# Side-chain swaps in a minibinder against a DUF3572 protein

The target was a DUF3572 domain-containing protein from Pseudomonadota, possibly a single domain of the full protein. Its binding site was a helical surface of leucines, alanines and other nonpolar residues, interspersed with charged and polar groups.

Target sequence: MTMPAKVTSKTAEILALKGLAFLANSDGPLDRFMALSGAGADDLRDRAGEPEFLAAVMDFLMSDEDLLMAFCDEASIDPRDVQMARMALPGA

Starting minibinder, 93 residues: SMGDYREAARIAREVAEAAKGVKDPSIRGLLEFLAEKILKKVRIIEESDDPEEKRDAREMLVAYATIAVKYLRKVGLHRLADRLQRVANRAAA

This is the structural model for those sequences.
Amino acid sequence: MTMPAKVTSKTAEILALKGLAFLANSDGPLDRFMALSGAGADDLRDRAGEPEFLAAVMDFLMSDEDLLMAFCDEASIDPRDVQMARMALPGA
Amino acid sequence: SMGDYREAARIAREVAEAAKGVKDPSIRGLLEFLAEKILKKVRIIEESDDPEEKRDAREMLVAYATIAVKYLRKVGLHRLADRLQRVANRAAA
């Protein structure tokens, strides 16, 4: 993810998917997201490409500053780019 | 490298096959879905002439693989999970 002025819905979708993978790669965070959102493995399968689901993933990341900063550090992106990507998804 | 992506595809086919034996139908369906997504992204990387499309496909492949590793481990398919994790790490480099 580069400069905010270049964020598209496709770029935001990819960033949200990377966020979901980041949550899966650590003990606990994905399970917590799934519990809070009422989502199960079926929802990951059925909704992984759904903009509203991806927006929920981004909201979860943005709700926990330590988690957000860890994600941004691993992905080598500015936290402001996460905010801009969220704006490219529904319900912003 | 291209060799890493082809290895990811081979592992994804093994994941799809192993998923048939997974008793939890939700996890079975998710693993089958993720395996198919990995295969699709490998085909894009192999066939596309657009560097940006190939980069995006690589990033999505790595993401799908990472999620699959978690669920493979959850259902006890640890050797397959380890193999997929290693190729995902190489593909991400």

The binder's third helix ran along target residues K10, I14, L17, L20, A21, A24 and N25 and reached D31, while its second helix met the stretch around target A41, D42, L44 and R45. Both chains had a leucine numbered 30.

All structures and outcomes were computed rather than measured, with each effect judged by comparing predicted interfaces. Every candidate was built from, and compared with, the best design so far, called the working design.

## I67V

The I67V swap was flagged for a large predicted loss of affinity. Binder I67, on the third helix, had rested against target L20 and A21. With valine there, the binder could no longer be placed reliably on the target. Valine is just one carbon smaller, which suggested that this nonpolar patch needed isoleucine's full reach.

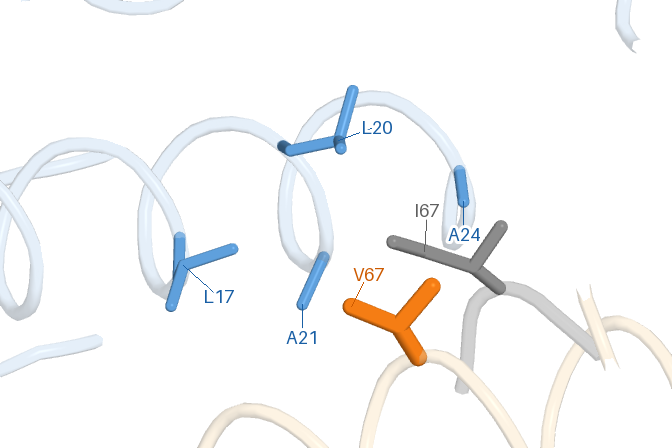
I67V, with the old side chain in gray, the new one in orange, and target L17, L20, A21 and A24 in blue. These views use one predicted model apiece and draw its polar contacts as dashes; the description keeps to bonds found in a majority of the models.

## I67W and K70R

Together, I67W and K70R pushed predicted binding sharply downward. Binder K70 had lain against target A24 and L30 and formed a salt bridge with D31. Arginine kept that charge, while tryptophan added a bulky double ring where I67 had fitted. Crowding was a plausible cause, but the candidate's position was uncertain and neither swap was tested alone.

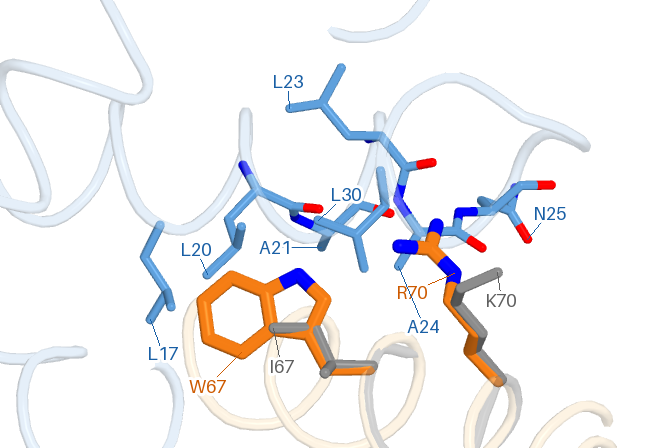
I67W and K70R, laid onto the earlier design's pose, near target L20, A21, A24 and L30.

## I27L and L30P

For I27L with L30P, the computed call was weaker binding than the working design's. Binder L30, on the second helix, had covered target A41, L44 and R45, whereas proline reached only L44. Binder position 27 lost its faint contact with target A41.

Elsewhere, binder M60 gained a contact with target E13, but binder S26, T66 and K70 lost their links to target D42, N25 and L30, respectively. Proline tends to distort helices, which could explain such widespread changes.

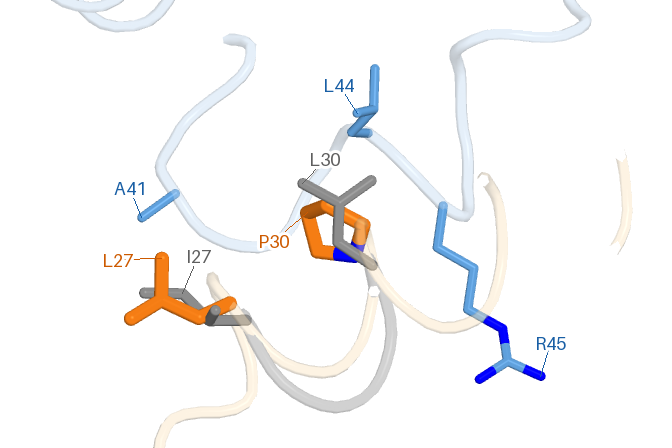
L30P and I27L beside target A41, L44 and R45.

## I67V and K70R

Pairing I67V with K70R seemed to hurt predicted binding badly. No dependable arrangement of the complex emerged. The valine swap had already done this by itself, so arginine evidently offered no rescue, and its own effect remained unknown.

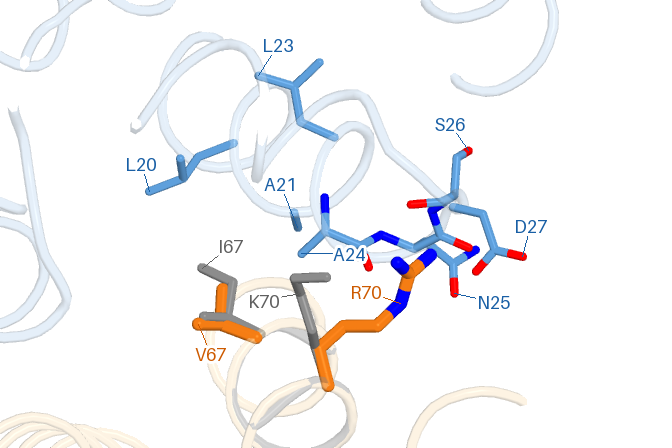
K70R and I67V, superimposed on the earlier design's pose, near target L20, A21, A24 and N25.

## D56Q and E59F

In the candidate with D56Q and E59F, the modelled interaction with the target was greatly weakened. Binder D56 had formed a salt bridge with target K10 and leaned on I14, while binder E59 had grazed target I14 and K18. Removing both negative charges beside these lysines may have cost electrostatic attraction, though the new placement was too uncertain to show it.

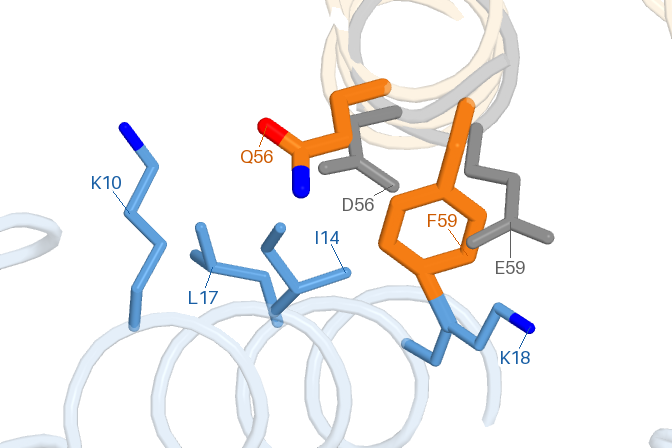
E59F and D56Q with target K10, I14, L17 and K18.

## L30I and K70L

L30I with K70L drew a flag for a steep drop in expected affinity. The binder found no convincing position on the target. Isoleucine branches closer to the backbone than leucine and may have fitted target A41, L44 and R45 less well, while leucine at binder position 70 could not pair with target D31. Either change could have been responsible.

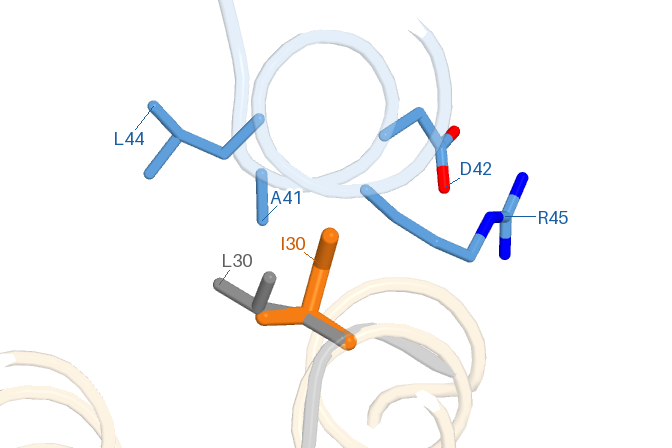
L30I, laid onto the earlier design's pose, beside target A41, D42, L44 and R45.

## K70H and Q85K

K70H and Q85K together drove predicted binding strongly upward. Binder H70 gave up the salt bridge to target D31, but stayed against target A24 and L30 and added a hydrogen bond to the A24 backbone. On the binder's fourth helix, Q85 had only brushed target N25, whereas K85 hydrogen-bonded to it.

The new bonds may have anchored the binder at these neighboring target residues, although this candidate could not divide the credit. Both swaps entered the working design.

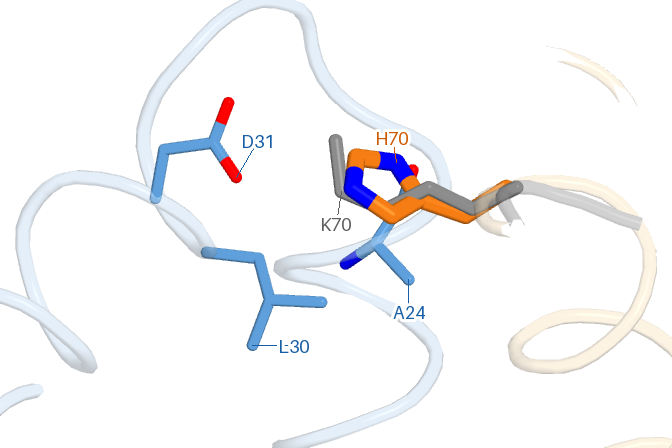
K70H with target A24, L30 and D31.

## D56K

The computed call on D56K was much weaker binding. In the working design, binder D56 sat against target I14, which lysine scarcely reached. The swap also put a positive charge near target K10, so repulsion may have compounded the poorer fit. That reading agreed with the earlier candidate containing D56Q, which also lacked this acid.

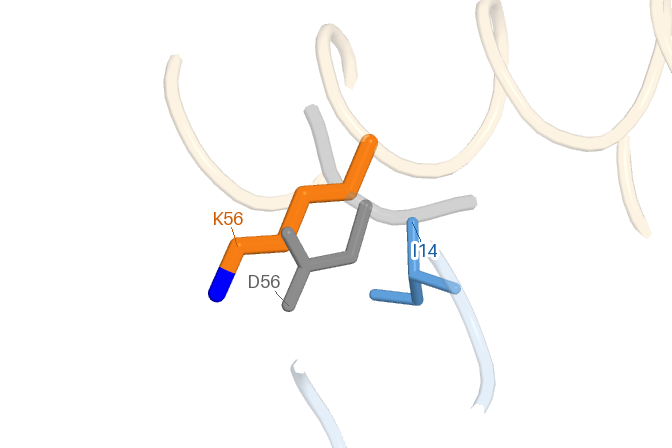
D56K next to target I14.

## S26Y

S26Y appeared to do considerable harm to predicted binding. The small hydroxyl-bearing side chain of binder S26 had hydrogen-bonded to target D42, whereas tyrosine merely lay against it. An aromatic ring was probably a poor substitute beside a carboxylate. Binder H70 gained a hydrogen bond to target D31, but this did not offset the loss.

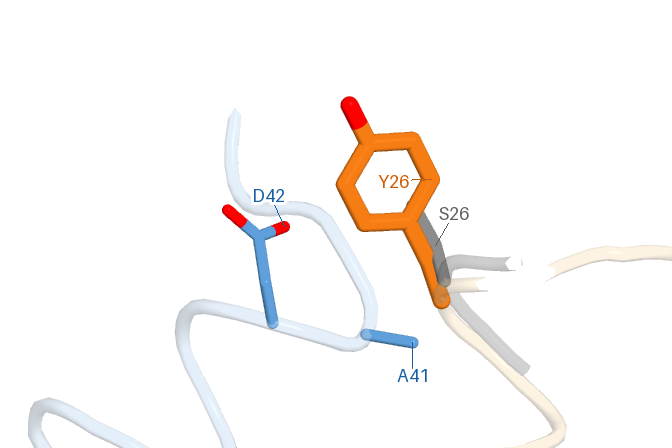
S26Y beside target A41 and D42.

## G29Y and L30F

With G29Y and L30F, the modelled interaction became far weaker. Binder position 29 only skimmed target R45 before and after, and F30 met the same target residues as leucine had: A41, L44 and R45. Binder Y71, however, lost contact with target L30. The added bulk may have shifted the helices, but the contacts did little to explain so large a drop.

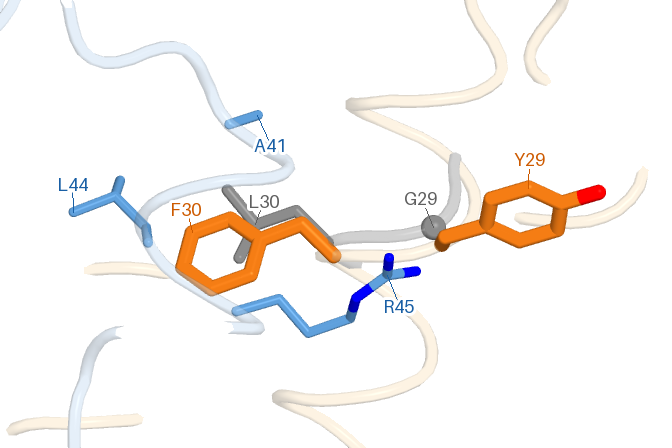
L30F and G29Y with target A41, L44 and R45.

## M60I

M60I was flagged for a predicted gain in affinity. Both side chains nestled against target I14 and L17, and binder H70 picked up a hydrogen bond to target D31. Isoleucine is less flexible than methionine and may have presented a firmer nonpolar surface, though the unchanged partners left the reason open. The swap joined K70H and Q85K in the working design.

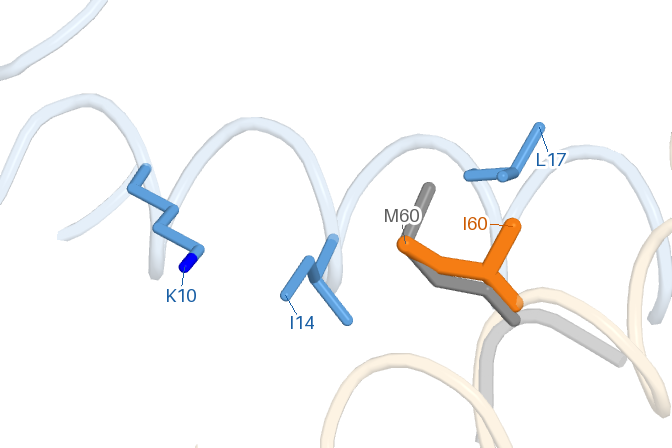
M60I near target K10, I14 and L17.

## R10E and Y71W

Basically, R10E with Y71W left predicted binding where it was. Binder position 10, on the first helix, made no lasting target contact with either charge. Binder Y71 had touched target L30 and L44; tryptophan kept L44 and exchanged L30 for M34 and A41. The hydrogen bond from binder H70 to target D31 disappeared. Gains and losses may have cancelled, and neither swap was kept.

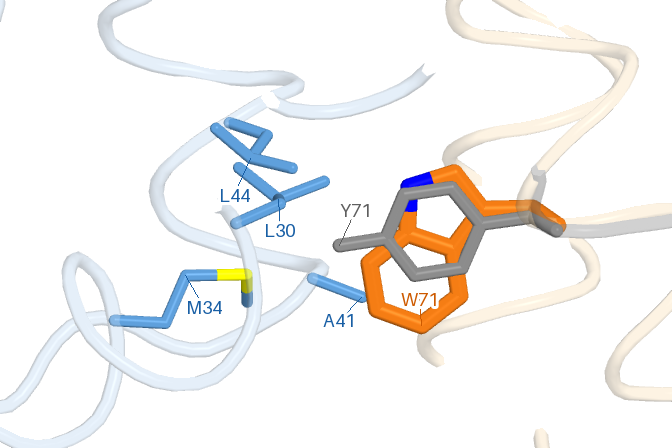
Y71W among target L30, M34, A41 and L44.

## T66I

For T66I, the computed call was essentially unchanged binding. Isoleucine met target A21 and N25 just as threonine had, suggesting that the hydroxyl at binder position 66 contributed little. The working design retained threonine.

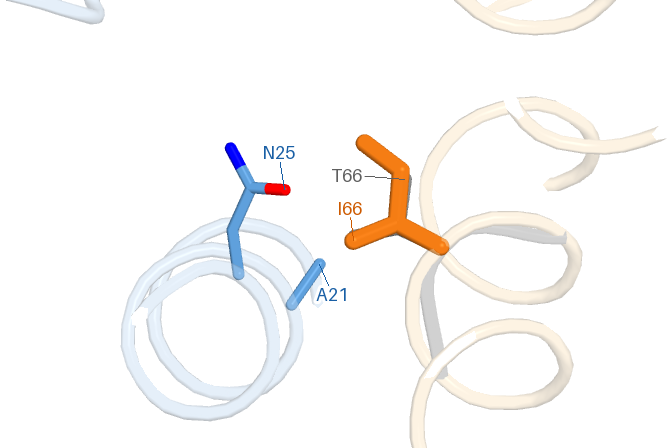
T66I beside target A21 and N25.

## H70K

The reversal H70K seemed to damage predicted binding severely. Lysine restored the salt bridge with target D31 and still touched target A24 and L30. However, histidine's hydrogen bonds to D31 and the A24 backbone were gone, and binder Y71 parted from target L30.

Because binder K85 and I60 stayed in place, this candidate isolated the value of H70, which was retained. Its compact ring and backbone hydrogen bond apparently suited this spot better than a flexible, charged chain.

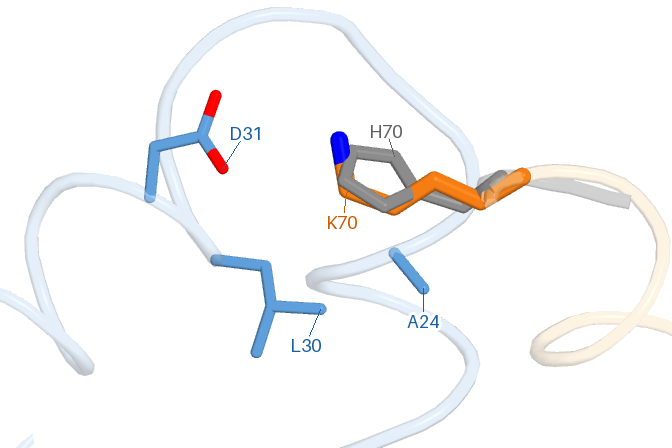
H70K with target A24, L30 and D31.

## L30Y and H70S

In the candidate carrying L30Y and H70S, the predicted interaction was much weaker. The binder's placement could not be trusted. Serine was probably too short to replace histidine at target A24 and D31, and tyrosine may have crowded the surface around target L44, but their effects could not be separated.

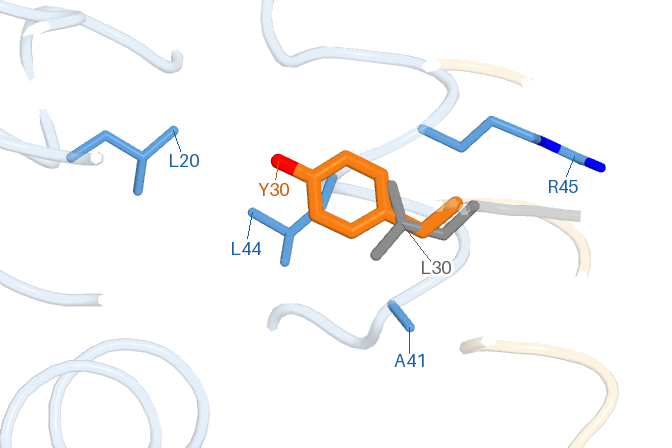
L30Y near target L20, A41, L44 and R45.

## F33K and Y71W

F33K with Y71W was flagged as making little difference to expected affinity. Binder K33 lay along target R45 as phenylalanine had, perhaps using its hydrocarbon stem while keeping the like charges apart. Binder W71 again reached target M34, A41 and L44 and left target L30. Both positions appeared tolerant, but neither swap was carried forward.

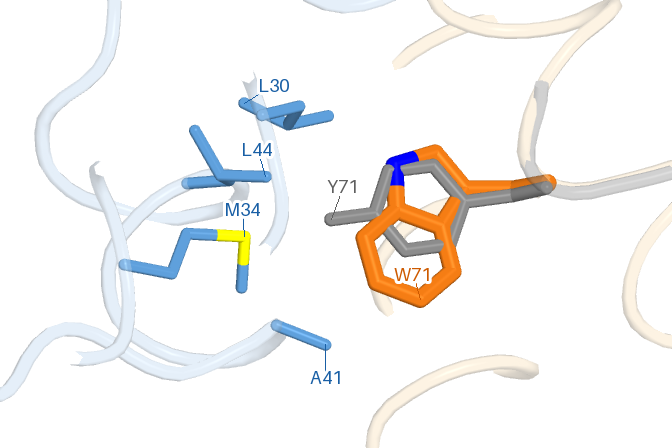
Y71W with target L30, M34, A41 and L44.

## A63S and T66Y

A63S and T66Y together moved predicted binding neither up nor down to any real extent. Binder S63 kept alanine's contact with target L17, and Y66 kept threonine's with target A21 and N25. Binder Y71 lost touch with target L30, suggesting that this contact alone had not accounted for earlier drops. The working design stayed as it was.

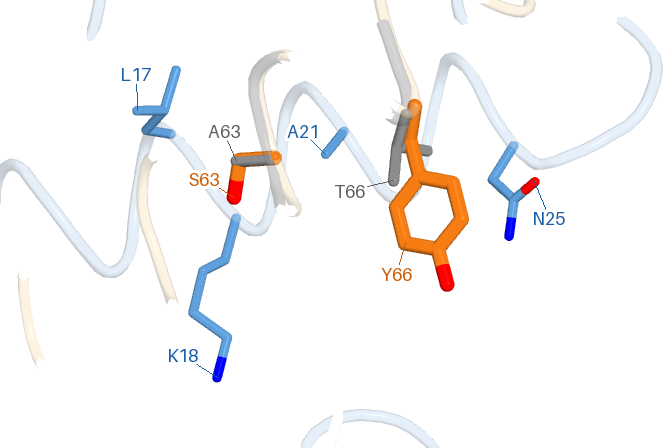
T66Y and A63S beside target L17, K18, A21 and N25.

## The resulting design

The best design overall carried M60I, K70H and Q85K. It was predicted to bind far better than the starting design, with a confidently modelled interface.

Final sequence: SMGDYREAARIAREVAEAAKGVKDPSIRGLLEFLAEKILKKVRIIEESDDPEEKRDAREILVAYATIAVHYLRKVGLHRLADRLKRVANRAAA

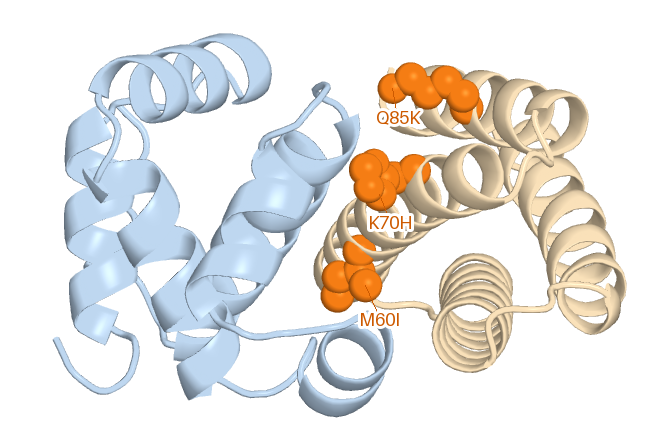
The final complex, with the target in pale blue, the binder in pale orange, and the side chains changed by M60I, K70H and Q85K as orange spheres.

## What this target wanted from a binder

The predictions favored closely fitted aliphatic side chains at the core: binder I60 against target I14 and L17, binder I67 against target L20 and A21, and binder L30 against target A41, L44 and R45. At binder position 70 they strongly preferred histidine, hydrogen-bonded to the target's A24 backbone, over lysine.

Around that core, the favored design matched polar partners. Binder S26 and K85 hydrogen-bonded to target D42 and N25, respectively, although K85's own contribution was never isolated. The binder's acidic D56 and E59 paired with target K10 and K18, and its K74 with target D31. Binder position 66 accepted larger side chains, and positions 33, 63 and 71 tolerated the paired swaps tried, all without gain.

The predictions argued against shortening binder I67, reversing the charge of D56, or replacing S26 with a large ring. With less certainty, since these swaps came in pairs, they also disfavored tryptophan at binder position 67 and proline, isoleucine or aromatic rings at binder position 30.